Sequence changes in a minibinder against an archaeal Lrp/AsnC family transcriptional regulator

Target sequence: MNESITAYVLIKTEVGKTDFVLKDILDIPKVSKGTMVTGDYDIVVEIVSDSVDDILSTVAQEIRQIRDVTETKTLIGTKLPSYSPRGNL

Starting binder, 69 residues: DRVAEFLSRGRYEERVSDNVVVEVERVRLGDSYVLIVRFRGRPSPADSERADEIAREMMRALLEYLASQ

This is the structural model for those sequences.
């Protein structure tokens, strides 16, 4: 794979714990951005990696292990393996 | 089989314990796919391990299937 994969993780936290969760998230090396948001989720995290396995591992082993995280929803952007004119992968 | 269901329907979900559900879905946006993996609940270590195993299996199968198209 020559391209980086970008994933967004939507995170729900325990009431009153969002600041603490965000601080822990921003210490995770694979996390490129993290911010509080409004709506049904409390934090949005950006992870950039060259493999889907690494993204899933970061969510499972680092983000979800944070005590006050109650739900995660991971959105992984990928291109169709479209047999594009530039290459077959 | 669960991989066949996911590949044909574009989504798969499994309850791994009373309050833990693993959901995997693909959504097409223009020329790209967005792969959605959702975990709800606070699994035990064993439930978490099972849930991660399912998510990885489905993501691997999807990416291989899409690469072969």
């Amino acid at each position: 794979m020559n391209e980086s994969i970008t994933a967004y993780v939507l995170i729900k936290t325990e009431v009153g714990k969002t600041d603490f969760v965000l601080k822990d998230i921003l210490d995770i090396p694979k996390v490129s951005k993290g911010t509080m948001v409004t709506g049904d989720y409390d934090i949005v995290v950006e992870i950039v990696s060259d493999s889907v396995d690494d993204i899933l591992s970061t969510v499972a082993q680092e983000i979800r292990q944070i005590r006050d995280v109650t739900e995660t929803k991971t959105l992984i952007g990928t291109k169709l393996p479209s047999y594009s004119p530039r290459g077959n992968l | 089989d669960r991989v066949a269901e996911f590949l044909s329907r574009g989504r798969y979900e499994e309850r791994v314990s009373d309050n833990v559900v693993v959901e995997v879905e693909r959504v097409r946006l223009g020329d790209s796919y967005v792969l959605i993996v959702r975990f709800r609940g606070r699994p035990s270590p064993a439930d978490s391990e099972r849930a991660d195993e399912i998510a990885r299996e489905m993501m691997r199968a999807l990416l291989e299937y899409l690469a072969s198209q």

The site on the regulator comprised a strand from T70 to G77, a helix face bearing V52, D53, L56, S57 and A60, and loop residues including E14, R64, D68, T78 and K79. All structures and effects on binding were computed predictions, not measurements. The starting binder, the first parent sequence, could not be placed reliably on the target.

Variant 1 changed V to Y at position 37, in the binder's third strand, and M to S at position 59, in its second helix. Neither old residue had assignable contacts. Judged against the parent sequence, predicted binding was about the same. The placement stayed uncertain, and neither change was kept.

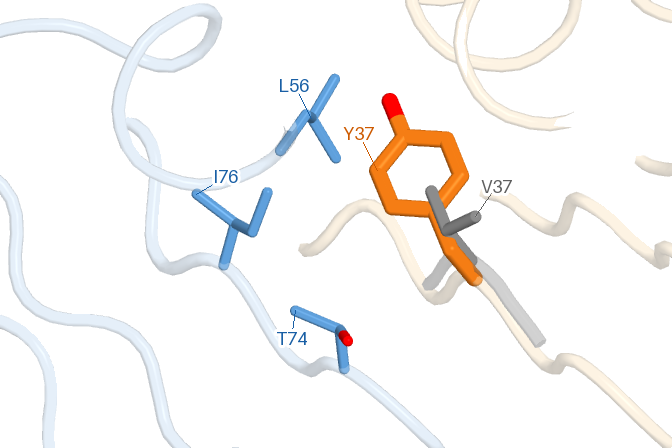
V to Y at position 37 near target L56, T74 and I76, with the old side chain gray, the new one orange and target residues blue. Throughout, dashed lines are the polar contacts of just the one model drawn; the text goes by what most predictions agree on, which may be fewer bonds.

Variant 2 changed I to P at position 36, in the third strand, and L to Y at position 66, in the second helix. The modelled complex appeared less stable, and the pair was dropped. No dependable contacts explained this, although proline generally suits strands poorly.

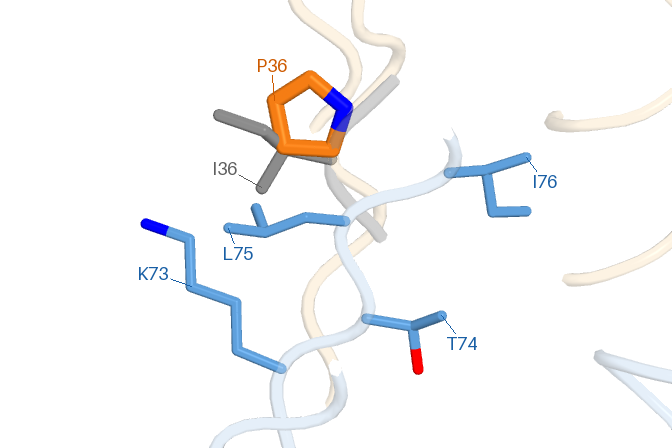
I to P at position 36, near target K73, T74, L75 and I76.

Variant 3 changed V to A at strand position 34, L to A at helix position 66 and A to L at position 67. Predicted affinity decreased, so the starting sequence remained the parent. With the binder's position still unresolved, the cause was unclear.

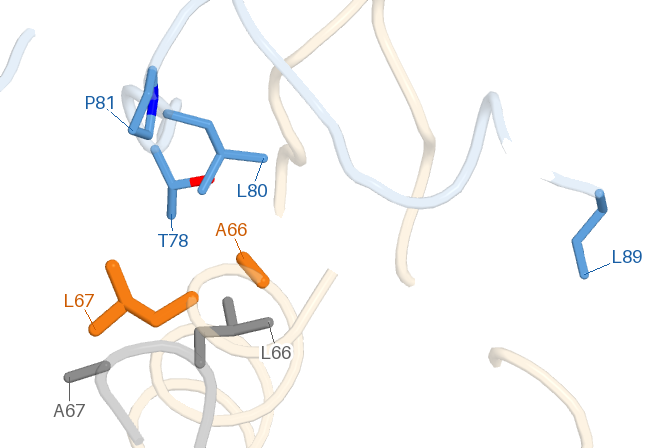
L to A at position 66 and A to L at position 67, near target T78, L80, P81 and L89.

Variant 4 changed F to V at strand position 39 and L to Q at helix position 66. Grafting these onto the parent sequence greatly improved its predicted grip, and both were carried forward. The binder now took a defined position: V39 lay against target R64 and shared a backbone hydrogen bond with target T72, while Q66 hydrogen-bonded to target T78. The smaller, strand-favoring valine may have let the strands pair, and glutamine supplied a polar partner, but neither change was tested alone.

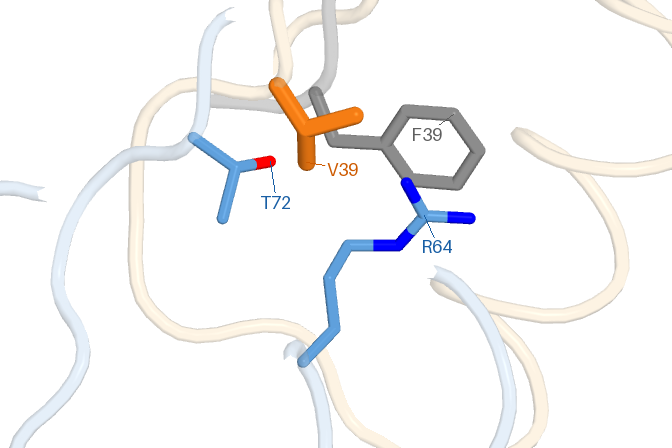
F to V at position 39, with target R64 and T72.

Variant 5 changed R to Q at helix position 56. The arginine had rested on target D53 and L56, formed a salt bridge with D53, and hydrogen-bonded to the D53 backbone and target S57. Predicted binding was greatly diminished, and arginine was retained. Glutamine kept the packing and the S57 bond but lost both polar links to D53, suggesting that a long, positive side chain mattered here.

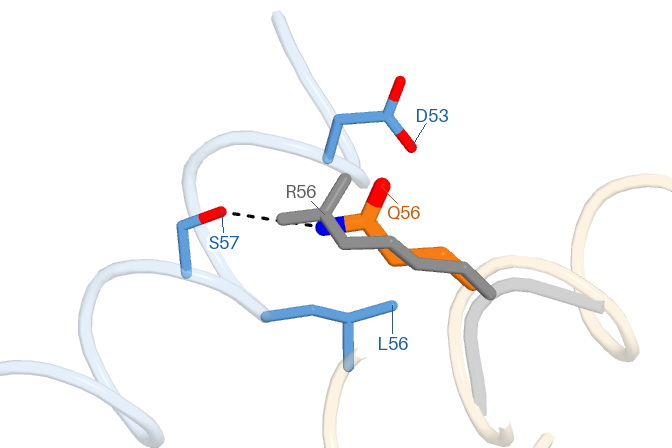
R to Q at position 56, with target D53, L56 and S57.

Variant 6 changed D to L at position 52 and M to L at position 59, both in the second helix. D52 had touched target A60, and M59 had spanned target V52, I76 and T78. The modelled complex appeared far less stable, and the variant was discarded. L52 added contact with target L56, but L59 reached only V52. Binder S48 lost its hydrogen bonds to target A60 and R64, while R64 bonded instead to the binder backbone at V39 and G41. Leucine's shorter reach than methionine, or a shifted helix, could have been responsible.

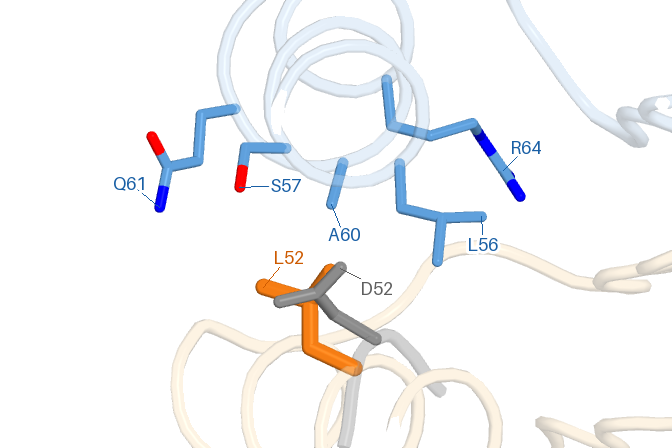
D to L at position 52, with target L56, S57, A60, Q61 and R64.

Variant 7 changed S to G at strand position 32, where serine had only grazed target T78 and K79. Predicted affinity increased, and G32 joined the parent sequence. Glycine made the same marginal contacts, so these did not explain the gain. Its flexibility may have eased the neighboring strand pairing.

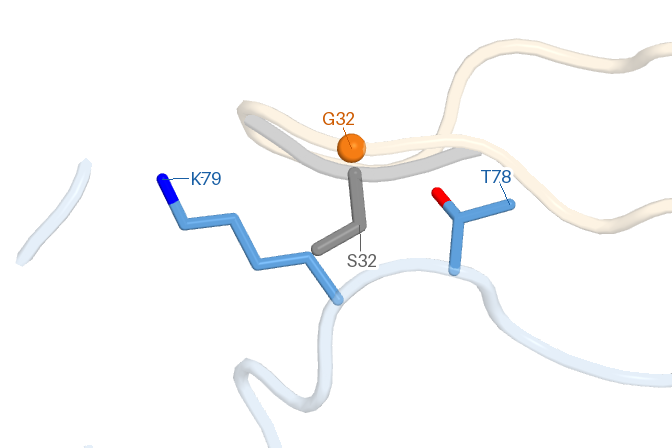
S to G at position 32, with target T78 and K79 and the old binder superimposed on the new pose.

Variant 8 changed L to V at position 29, in the second strand, where leucine had no persistent target contact. The predicted grip was essentially unchanged, and leucine stayed. Valine also found no lasting partner, consistent with a position outside the interface.

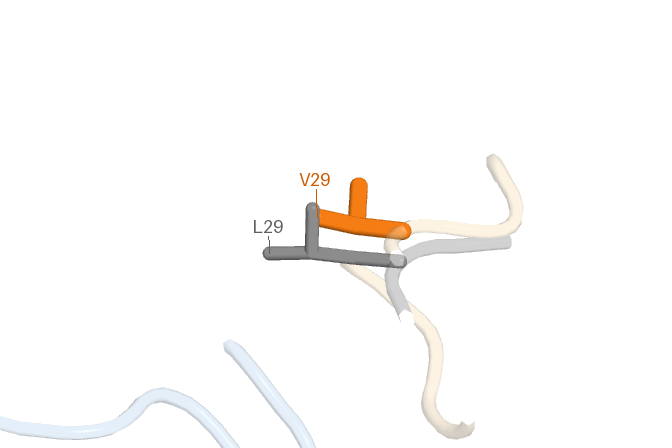
L to V at position 29, with no target residue near enough to draw.

Variant 9 changed R to I at loop position 42 and Q to A at position 66. R42 had formed salt bridges with target E14 and D68, while Q66 had bonded to target T78 and touched K79. Judged against the parent sequence, predicted binding was diminished, and neither change was kept. I42 leaned on target T70, and A66 just brushed target L80. Losing polar contacts at either end of the interface probably contributed.

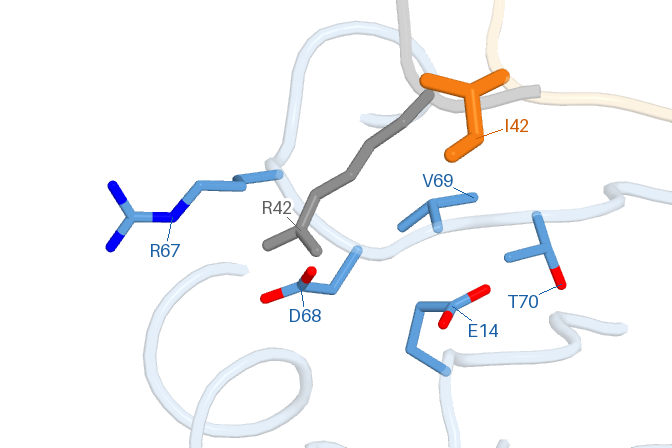
R to I at position 42, with target E14, R67, D68, V69 and T70.

Variant 10 changed V to T at position 34 and R to F at position 38, both in the third strand. V34 had touched target L75; R38 had lain along target E71 and K73, forming a salt bridge with E71. The modelled complex appeared much less stable, and both changes were dropped. The new residues preserved the packing, but the salt bridge vanished and binder R40 also lost contact with E71. The missing charge was a plausible cause, as was a polar threonine beside L75.

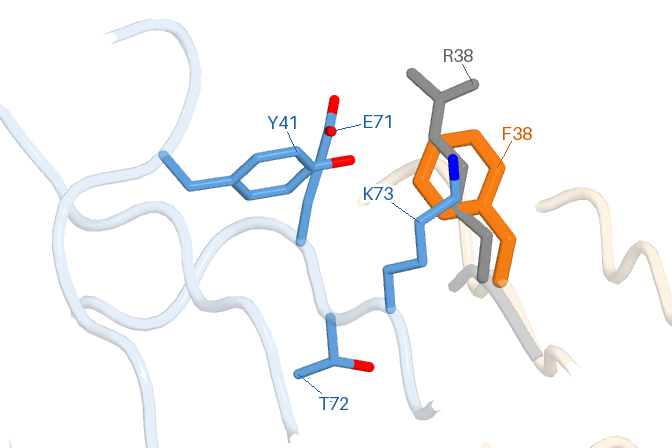
R to F at position 38, with target Y41, E71, T72 and K73.

Variant 11 changed V to D at position 39, where valine had met target R64 and paired with the T72 backbone. Predicted affinity decreased sharply, so valine stayed. Aspartate kept both contacts and even added a salt bridge to R64, but hydrogen bonds from the binder S48 backbone to R64 and from binder R56 to target S57 disappeared. Aspartate's poor strand preference and the cost of partly burying its charge may have outweighed the new bridge.

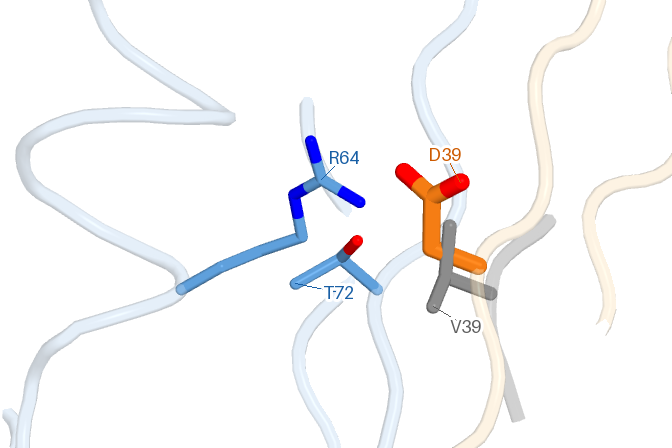
V to D at position 39, with target R64 and T72.

Variant 12 changed R to Q at position 38, R to Y at position 56 and L to F at helix position 63. The arginines had formed salt bridges with target E71 and D53, respectively, and L63 had touched target T78. The predicted grip loosened greatly, and the variant was set aside. The binder no longer had a reliable placement, plausibly because two charge pairs were removed together.

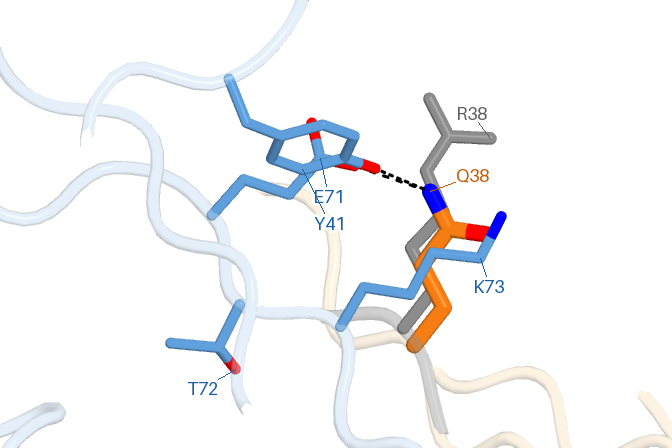
R to Q at position 38, with target Y41, E71, T72 and K73.

Variant 13 changed D to N at loop position 31, M to R at position 59 and L to F at helix position 62. D31 had formed a salt bridge with target K79, M59 had covered target V52, I76 and T78, and L62 had touched T78. Predicted binding was diminished, and the parent sequence stood. N31 made a backbone hydrogen bond with target L80, which binder F62, Y33 and Q66 also contacted, while R59 touched only V52. Binder Y33 and L63 lost links to T78, and R38 lost packing against target E71. The new L80 contacts apparently did not repay these losses.

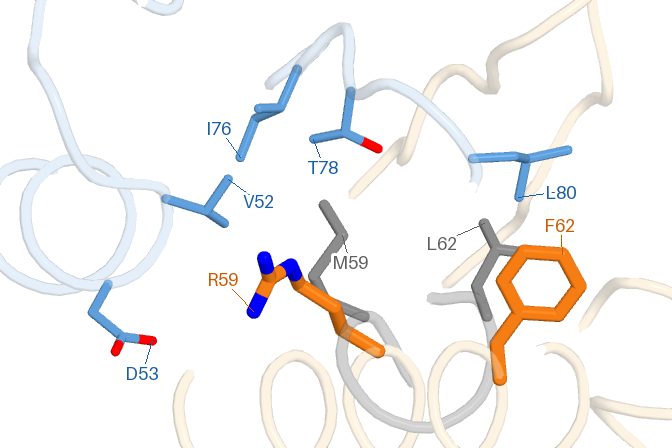
M to R at position 59 and L to F at position 62, with target V52, D53, I76, T78 and L80.

Variant 14 changed P to V at loop position 43 and, in the second helix, S to N at position 48 and Y to F at position 65. P43 had touched target R64, S48 had hydrogen-bonded to target A60, R64 and Q65, and Y65 had no regular partner. The modelled complex appeared more stable, and all three were carried forward. V43 still touched R64, and F65 remained unengaged. N48 bonded to R64 and the A60 backbone, losing Q65 but adding packing against A60. That closer fit may have helped, though no change was isolated.

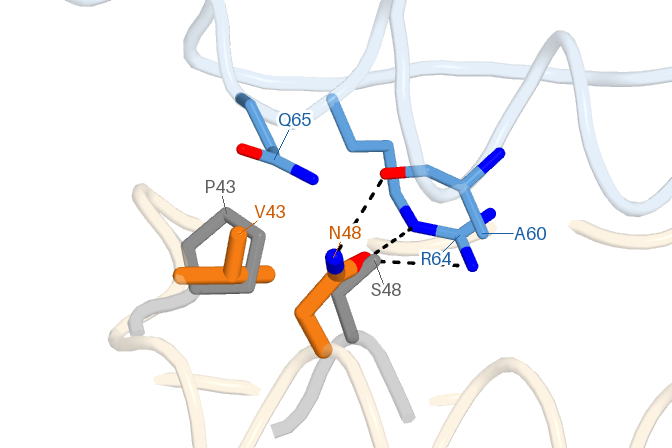
S to N at position 48 and P to V at position 43, with target A60, R64 and Q65.

Variant 15 changed L to N at strand position 35, R to W at position 42 and R to H at position 56. L35 had paired with the target I76 backbone, and the arginines had held salt bridges to target E14, D68 and D53. Predicted affinity fell steeply, and none was kept. N35 preserved the pairing, W42 lay against target E14, D68 and T70, and H56 still hydrogen-bonded to target D53 and S57. Packing around target L56 grew, but binder L62 and L63 left target T78. The added packing seemingly could not replace the lost salt bridges.

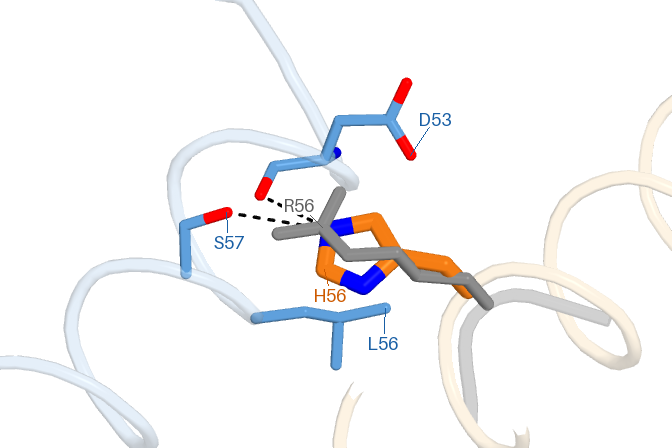
R to H at position 56, with target D53, L56 and S57.

Variant 16 changed N to V at position 48 and R to S at position 56. N48 had bonded to target A60 and R64, and R56 to target D53 and S57. The predicted grip loosened greatly, and both changes were rejected. No dependable placement remained, perhaps because the helix had lost two polar anchors at once.

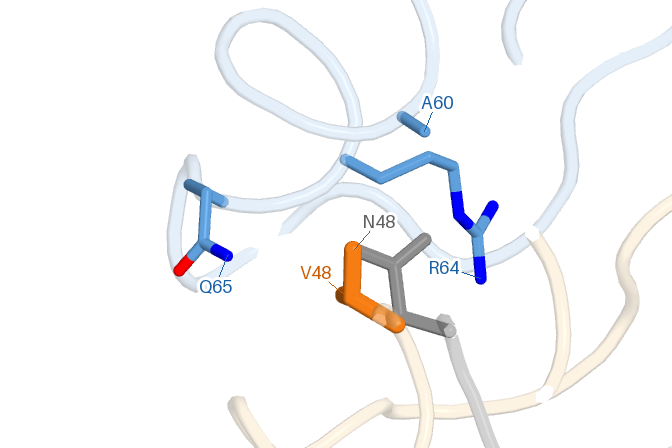
N to V at position 48, with target A60, R64 and Q65.

The best design was variant 14, carrying G32, V39, V43, N48, F65 and Q66. It had a confidently modelled interface and was predicted to bind far better than the start.

Final sequence: DRVAEFLSRGRYEERVSDNVVVEVERVRLGDGYVLIVRVRGRVSPADNERADEIAREMMRALLEFQASQ

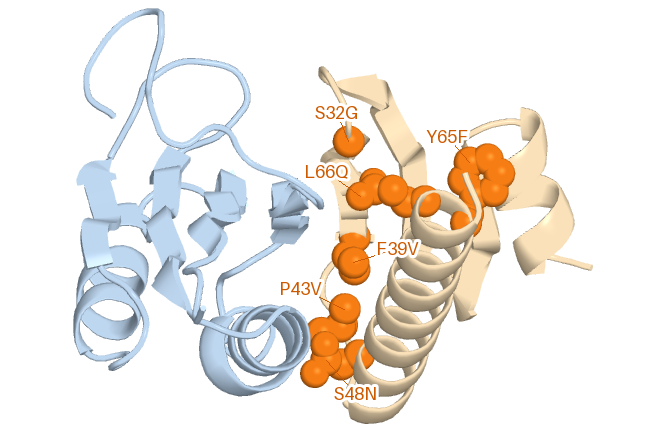
The final complex, with the target pale blue, the binder pale orange and side chains that differ from the start as orange spheres.

Overall, the predictions favored a binder strand pairing through its backbone at positions 33, 35, 37, 39 and 41 with target T78, I76, T74, T72 and T70. Along it they favored glycine at 32, hydrophobic residues at 34 and 36 against target L75, and a compact, uncharged valine at 39. The best design matched the surrounding charges: R56 with target D53, R38 with target E71, R42 with target E14 and D68, and D31 with target K79. Of these, only R56 was tested alone. Its helix offered polar N48 to target A60 and R64, flexible, hydrophobic M59 to target V52 and I76, and L62, L63 and Q66 to target T78. The predictions disfavored aspartate at 39 and every variant that traded a salt-bridging arginine for a neutral residue, even when packing survived.